The target is the ATP-dependent Clp protease adapter protein ClpS from Roseobacteraceae.

Target sequence: MMMADGPKDGDDTELLTKTRPKTKRPPLYKVMLLNDDFTPMEFVVLVLERFFGLNHAQAFEIMLTVHKKGLAVVGVFSHEIAETKVAQVMDFARRHQHPLQCTMEKEE

Starting nanobody, numbered sequentially along the chain: QLQLVESGGGLVQAGGSMRLSCAASGSISGSLMGWHRQAPGKQRELVAAIYGGDTFYDDSVKGRFTISRDNTKNTVYLQMNSLKVEDTAVYYCARTSWLGGSWQYWGQGTQVTVSS

Modelled complex:
Amino acid sequence: MMMADGPKDGDDTELLTKTRPKTKRPPLYKVMLLNDDFTPMEFVVLVLERFFGLNHAQAFEIMLTVHKKGLAVVGVFSHEIAETKVAQVMDFARRHQHPLQCTMEKEE
Amino acid sequence: QLQLVESGGGLVQAGGSMRLSCAASGSISGSLMGWHRQAPGKQRELVAAIYGGDTFYDDSVKGRFTISRDNTKNTVYLQMNSLKVEDTAVYYCARTSWLGGSWQYWGQGTQVTVSS
Repeated sequence: MMMADGPKDGDDTELLTKTRPKTKRPPLYKVMLLNDDFTPMEFVVLVLERFFGLNHAQAFEIMLTVHKKGLAVVGVFSHEIAETKVAQVMDFARRHQHPLQCTMEKEE
Repeated sequence: QLQLVESGGGLVQAGGSMRLSCAASGSISGSLMGWHRQAPGKQRELVAAIYGGDTFYDDSVKGRFTISRDNTKNTVYLQMNSLKVEDTAVYYCARTSWLGGSWQYWGQGTQVTVSS
């Protein structure tokens, strides 16, 4: 069960939680795609399907979000998985000579 | 350069229906196509978009408007039903094939006027 949003931090609770249970869980990271005017949409769909397992409708929603907001969150992962996803996308895009940018940001 | 030409606009009474067409001078396959509108004194807004078989609708038109495309005719349609006075605007067809946040090609627009 989730403990991150516990309702009370009384004195007894503080003694039991002096190790700060929230800090025991590693933080999660958002993996994001950024807009650019040179990466073909078909390539972006391929990236989303291949590296993130998304279907076509999910890929469409992400691409429209990039259009509207300049970036979109593709998924949320542990630090190590997020780094791997970013590296995979960046390497794949560069091998196909596309400037697609993928980055990660700590979810707070 | 790809050209987009809208047609089908005009005057219609509230509650009526109208179909807009956007003829492209080249292939629209693999493209994001959208209908935007701009009412007097307002910012241009995306009304509907289509990519392959997937569609988006602004909440203000959901259930009343339908976007569709015919790739063999390089044409995108906007079927507008149950029209309201607030749908009065210039409607623009737009296209992009790139990830970018701006639409790369725009038509010149067609006026839709809904009278009470």

Every structure here is computed, and every verdict on binding comes from a predicted interface rather than a measurement.

The first candidate, W98L+G101L in the nanobody's CDR3, is predicted to bind far worse than the starting design. Originally, Trp98 lies against target residues Asp37 to Pro40, and the backbone of Gly101 hydrogen-bonds to the target's His67. The mutant cannot be placed reliably, so neither mutation can be singled out, and the starting design remains the current lead.

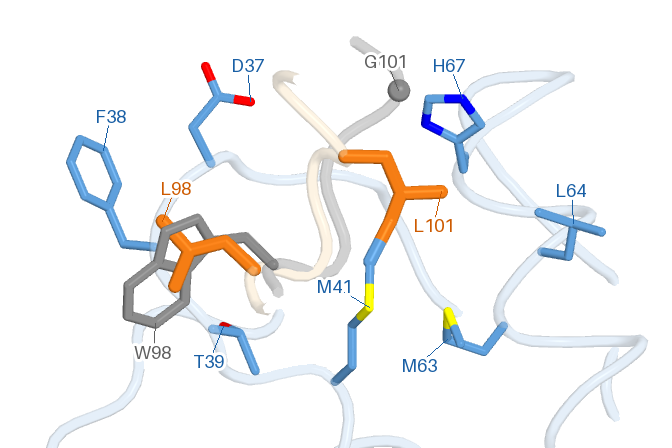
W98L+G101L near target Asp37, Phe38, Thr39 and His67, with old side chains in gray, new ones in orange and target residues in blue. Throughout, dashed lines are the polar contacts of just the one model drawn; some don't hold up in repeat predictions, and the text doesn't count them.

T96A+G100N, also in CDR3, is predicted to weaken binding. Thr96 only grazes the target's Met41 and His67, whereas Gly100 makes backbone hydrogen bonds to target Asp36 and His67. A side chain at position 100 may disturb that close approach, but the candidate has no dependable pose to confirm this.

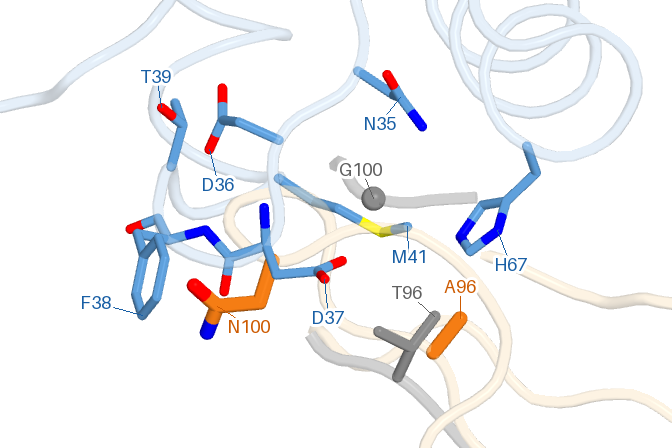
T96A+G100N laid onto the earlier design's pose, with target Asn35 to Thr39, Met41 and His67.

The CDR2 mutation T55W is predicted to be tolerated, with no real gain, and is not kept. Threonine and tryptophan alike merely brush the target's Phe60, suggesting that the added bulk stays outside the interface. The neighboring binder residue Phe56 loses contact with target Lys68 at no evident cost.

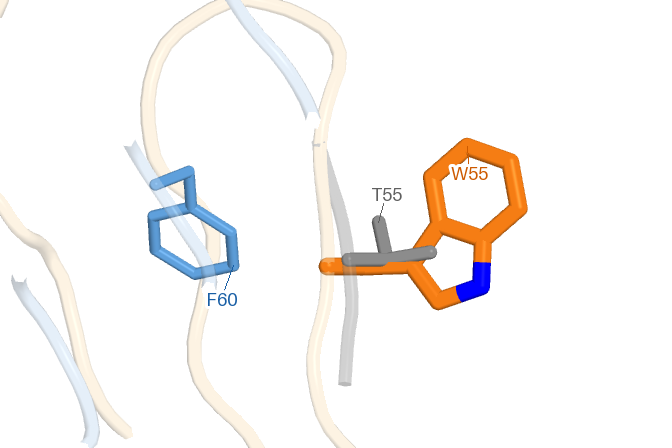
T55W beside the target's Phe60.

With Y51P in CDR2, predicted affinity decreases sharply. Tyr51 rests on a largely nonpolar target patch formed by Met41, Val45, His56, Phe60 and Met63. No reliable arrangement emerges for the proline variant. Proline probably cannot cover this surface, and its constrained backbone may also distort the start of the loop.

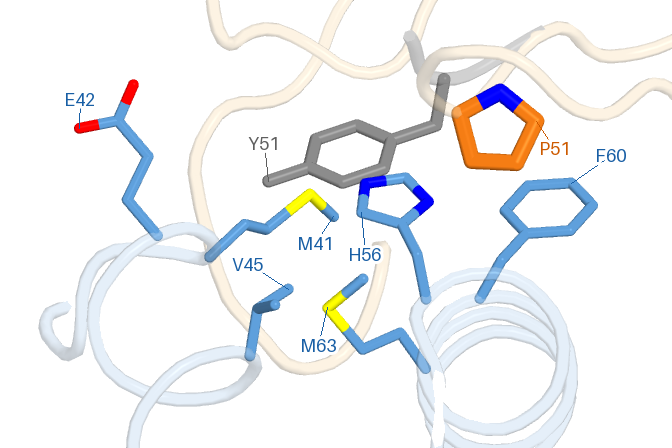
Y51P overlaid on the earlier design's pose, among target Met41, Val45, His56, Phe60 and Met63.

T55W+G101Y is predicted to be damaging. In the current lead, Thr55 skims target Phe60 and the Gly101 backbone bonds to target His67; the candidate's own contacts are uncertain. Because T55W alone makes little difference, the tyrosine is the likelier cause, perhaps being too bulky for this part of CDR3.

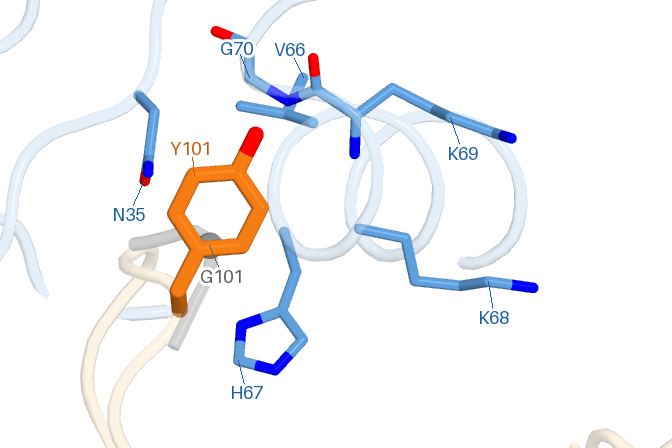
G101Y with target Asn35 and Val66 to Gly70.

In CDR1, L32Y is predicted to be very harmful. Leu32 fits against the target's Met41 and Phe60, while the tyrosine variant finds no convincing placement. A plausible reading is that a space suited to a branched aliphatic side chain cannot take a longer, rigid ring.

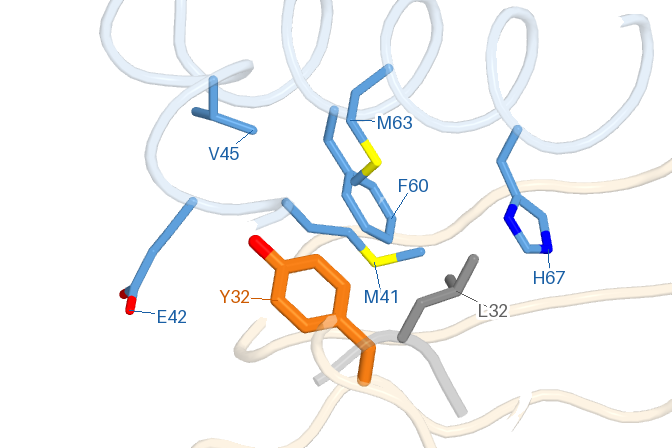
L32Y near target Met41, Phe60, Met63 and His67.

The CDR3 pair S97L+G101P is predicted to strengthen binding greatly and becomes the current lead. Leu97 keeps the main-chain hydrogen bond that serine makes with target Met41. Pro101 gives up glycine's bond to target His67 and sits only lightly against that residue, Asn35 and Asp37. Nearby, the binder's Thr96 now meets target Met41, and its Leu99 settles against target Thr39. Proline restricts backbone motion, so the gain may reflect a better-seated loop, although the two mutations are not separated here.

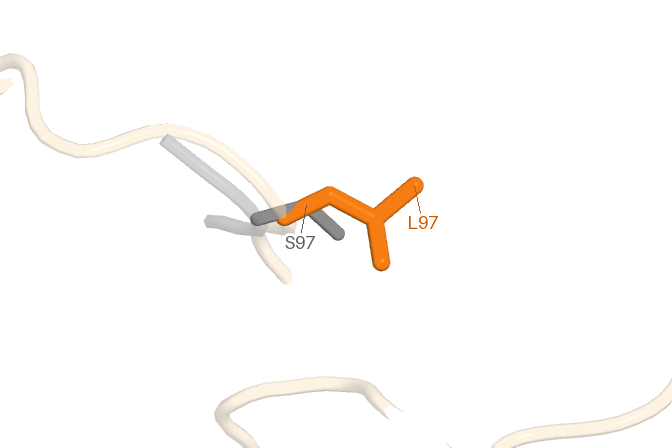
S97L, with no target residue close enough to be drawn.

On this new background, L32F is predicted to bind much worse. Leucine's packing against target Met41 and Phe60 gives way to a complex too uncertain to interpret. Since phenylalanine fares like tyrosine while lacking its hydroxyl, the size or shape of the ring is the probable trouble.

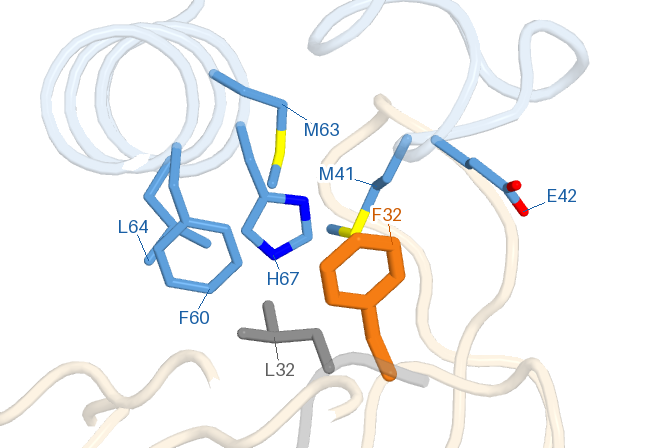
L32F among target Met41, Phe60, Met63 and Leu64.

Predicted affinity decreases steeply with T96I+G100R. Binder position 96 trades contact with target Met41 for His67. Arg100 retains the backbone bond to target Asp36, bonds to Asn35 in place of His67, and forms a salt bridge with Asp37. The binder's Asp58 also gains a salt bridge to target Lys68, but its Trp103 loses a hydrogen bond to His67. The new charge pairs apparently do not repay what is disturbed, perhaps because water competes well for charged groups at a surface.

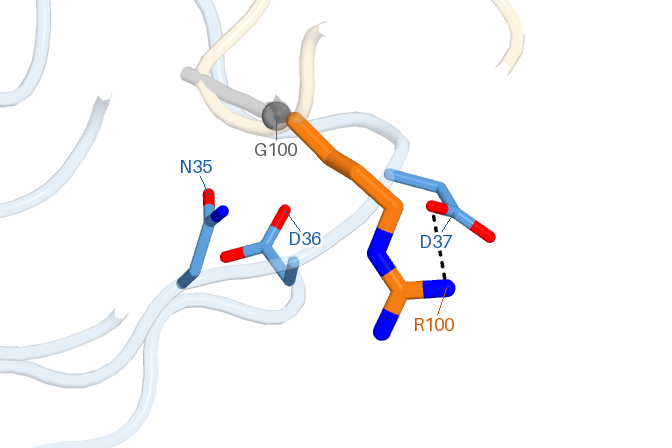
G100R beside target Asn35, Asp36 and Asp37.

D54V+F56E, in CDR2, is predicted to be harmful. Val54 still contacts the target's Ala57 and Phe60 but cannot make aspartate's hydrogen bond to His56. Glu56 keeps contact with target Leu64, loses the aromatic contact with Phe60, and brings a negative charge close to the target's Glu61. Either mutation could account for the decline.

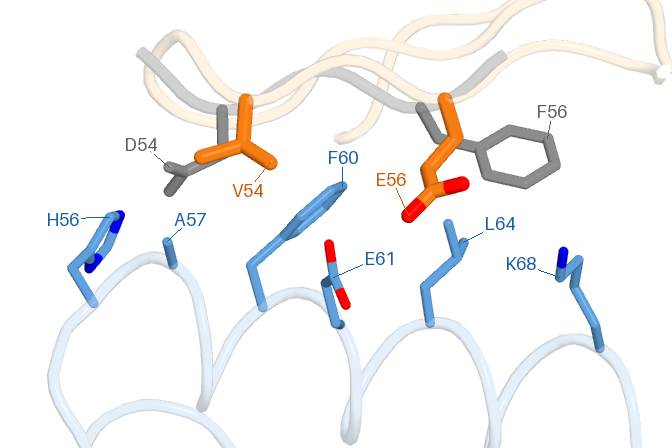
D54V+F56E with target His56, Ala57, Phe60, Glu61 and Leu64.

Y51F is predicted to be highly advantageous and is carried forward. In the preceding lead, Tyr51 packs against only target His56 and Phe60; Phe51 reaches Met41, Glu42, Val45, Phe60 and Met63. The binder's Trp98 also picks up contact with target Asp37. Removing the hydroxyl probably lets the ring settle into the nonpolar patch without the cost of burying a polar group.

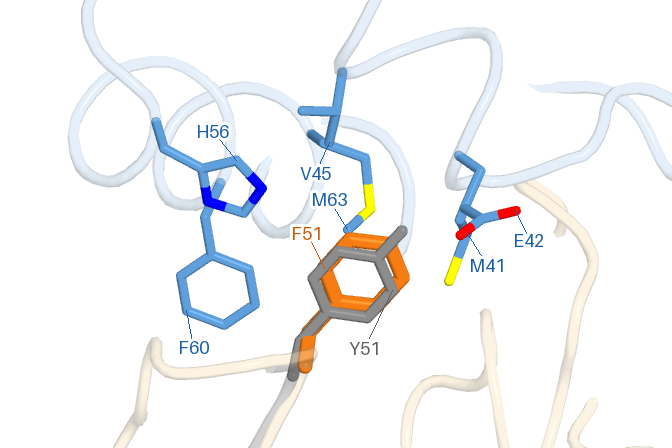
Y51F surrounded by target Met41, Glu42, Val45, His56, Phe60 and Met63.

The candidate F56Y+P101R is predicted to bind worse than the current lead. Tyr56 preserves the packing against target Phe60 and Leu64 and adds a hydrogen bond to Lys68. Arg101, like proline, makes only glancing contacts, now extending to target Lys68 and Gly70. These contacts do not explain the result, though the loss of proline's rigidity might.

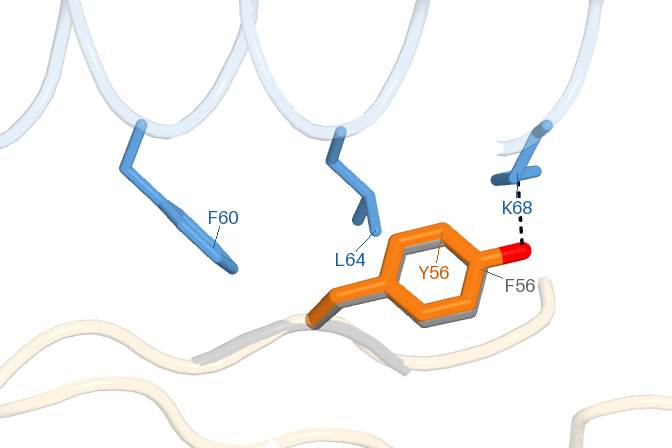
F56Y beside target Phe60, Leu64 and Lys68.

D54S is predicted to be harmless but no improvement, so the lead keeps Asp54. Serine maintains both the hydrogen bond to target His56 and the contact with Phe60, while the binder's Leu32 slips away from target Leu64. Hydrogen bonding thus seems to matter more at position 54 than negative charge does.

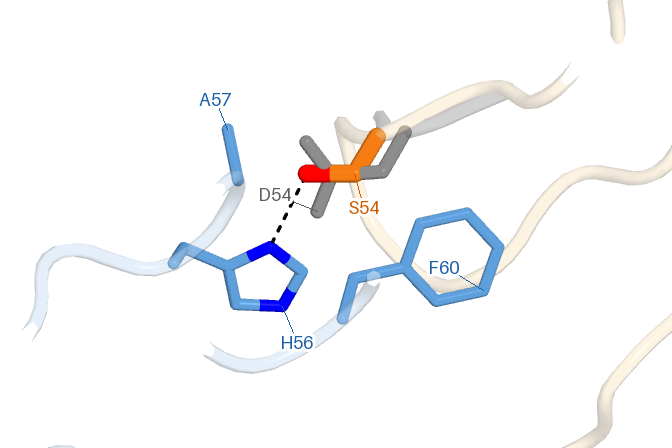
D54S with target His56, Ala57 and Phe60.

Together, F51M+G100S are predicted to weaken binding. Met51 holds on to target Met41, Phe60 and Met63 but not Glu42 or Val45, and the binder's Phe56 loses contact with Phe60. Ser100 keeps glycine's backbone bonds and adds packing and a hydrogen bond with target Asp37. A flexible chain may fill the patch at position 51 less well than a ring, though serine could share the blame.

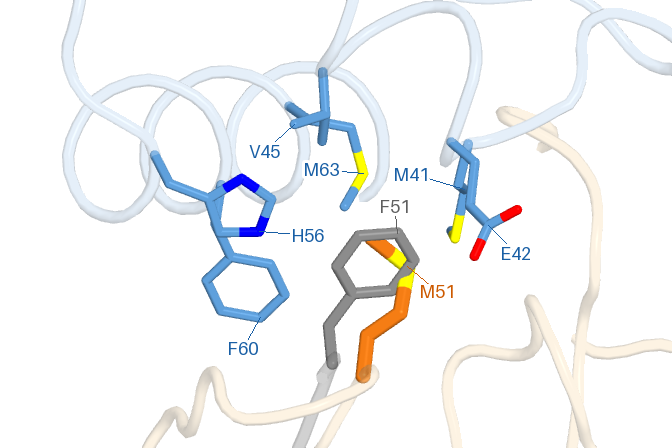
F51M among target Met41, Glu42, Val45, Phe60 and Met63.

G100N+S102T is predicted to be severely damaging. Locally, little changes: Asn100 retains the backbone bonds to target Asp36 and His67 and adds contact with Asp37, while residue 102 stays at the fringe of His67. Elsewhere, the binder's Leu32, Trp98 and Leu99 lose contact with target Leu64, Asp37 and Met63, respectively. Replacing glycine may strain the loop and loosen other packing, but the threonine cannot be excluded.

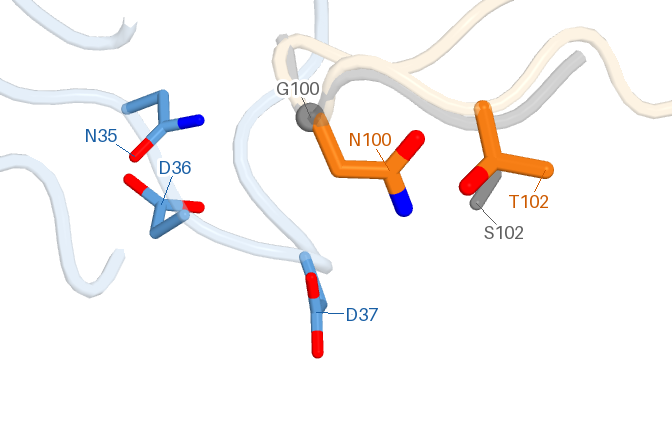
G100N+S102T near target Asn35, Asp36 and Asp37.

With W98L alone, predicted affinity increases, and the mutation joins the current lead. Tryptophan spans target Asp37 to Pro40, whereas leucine contacts only Asp37; the binder's Asp54 meanwhile gains contact with target Ala57. The smaller footprint offers no clear reason for the improvement. The result does cast suspicion on G101L in the first candidate, although the surrounding loop has since changed.

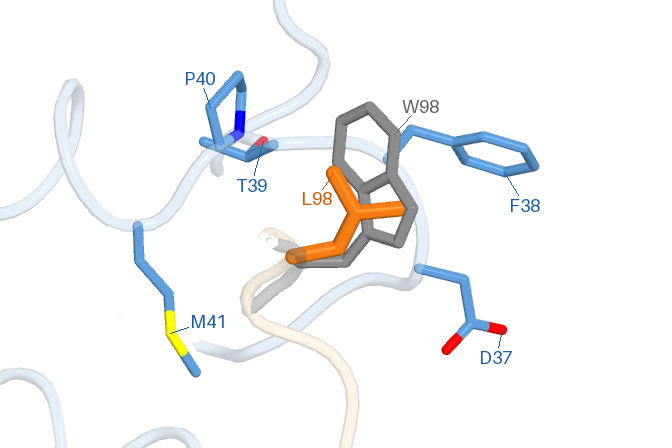
W98L alongside target Asp37 to Met41.

D54S+P101G is predicted to bind worse. Ser54 keeps the hydrogen bond to target His56 and the contact with Phe60 but no longer packs against His56 or Ala57. Gly101 is as peripheral as proline. The binder's Gly100 gains a backbone bond to target Asn35, and its Leu32 loses target Leu64. Given the earlier neutrality of D54S, the return of flexibility at position 101 is the likelier explanation.

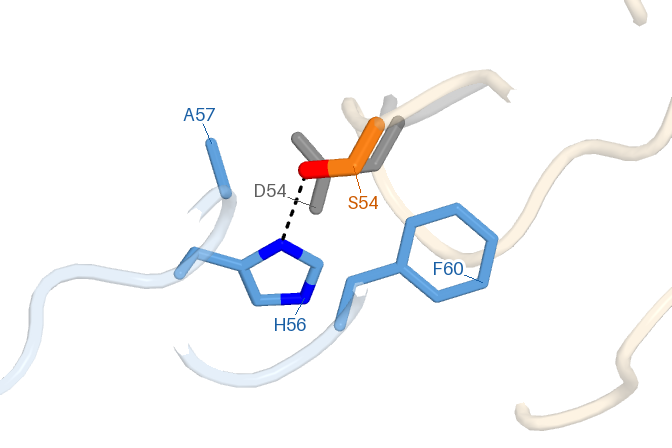
D54S next to target His56, Ala57 and Phe60.

F51H is predicted to weaken binding drastically. Histidine hydrogen-bonds to target Glu42, but of phenylalanine's broad packing only the contact with Phe60 survives, and the binder's Leu99 loses target Met63. A polar ring appears to be a poor match for this greasy surface, even when it finds a hydrogen-bond partner.

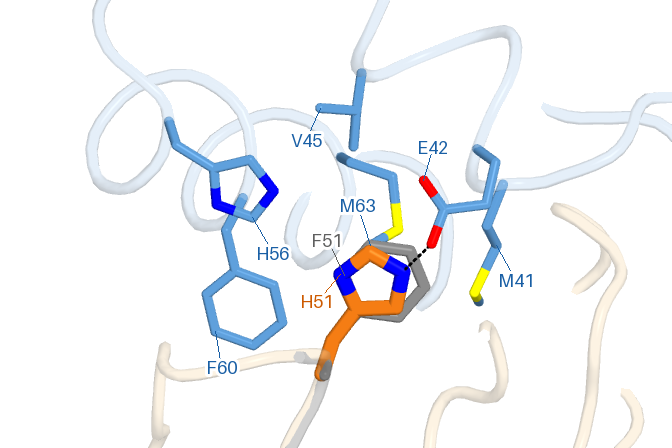
F51H with target Met41, Glu42, Val45, His56, Phe60 and Met63.

The best design overall carries Y51F+S97L+W98L+G101P. Its interface is modelled with confidence, and it is predicted to bind far better than the starting nanobody.

Final sequence: QLQLVESGGGLVQAGGSMRLSCAASGSISGSLMGWHRQAPGKQRELVAAIFGGDTFYDDSVKGRFTISRDNTKNTVYLQMNSLKVEDTAVYYCARTLLLGPSWQYWGQGTQVTVSS

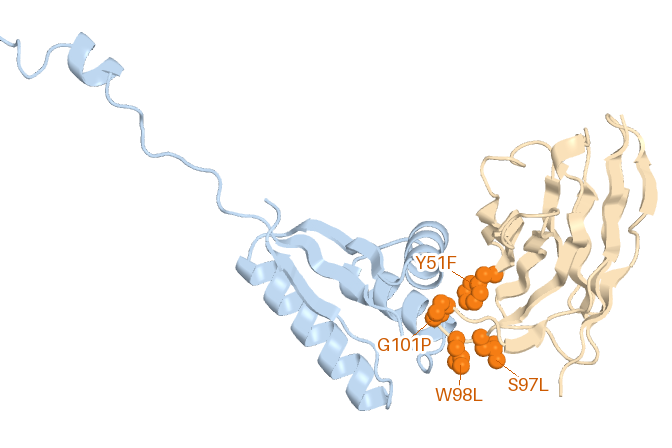
The whole final complex, with the target in pale blue, the binder in pale orange and the side chains that differ from the start as orange spheres.

Against the helices of ClpS, the predictions favor nonpolar side chains of well-matched shape. Binder position 51 does best with phenylalanine, covering target Met41, Val45, Phe60 and Met63. Leucine suits position 32, against target Met41, Phe60 and Leu64, and the binder's Phe56 extends the cover over Phe60 and Leu64. At position 54, a small hydrogen-bonding residue, aspartate or serine, serves the target's His56.

Along the target's loop, the predictions favor recognition through the backbone. The binder's Leu97, Leu99 and Gly100 pair with the main chain of target Met41, Thr39 and Asp36, respectively. The Leu99 side chain reaches target Val44, Met63 and Val66, while the binder's Thr96 meets Met41 and its Trp103 bonds to His67. Leucine is preferred to tryptophan at 98, and proline appears helpful at 101. Glycine is the safest choice at 100, since every candidate replacing it fares worse, though always with a second mutation present.

The predictions argue against aromatic rings at binder position 32, proline or polar rings at 51, and, less certainly, negative charge at 56 and large side chains at 101. They also caution against trading nonpolar packing or the fit of CDR3 for an extra hydrogen bond or salt bridge.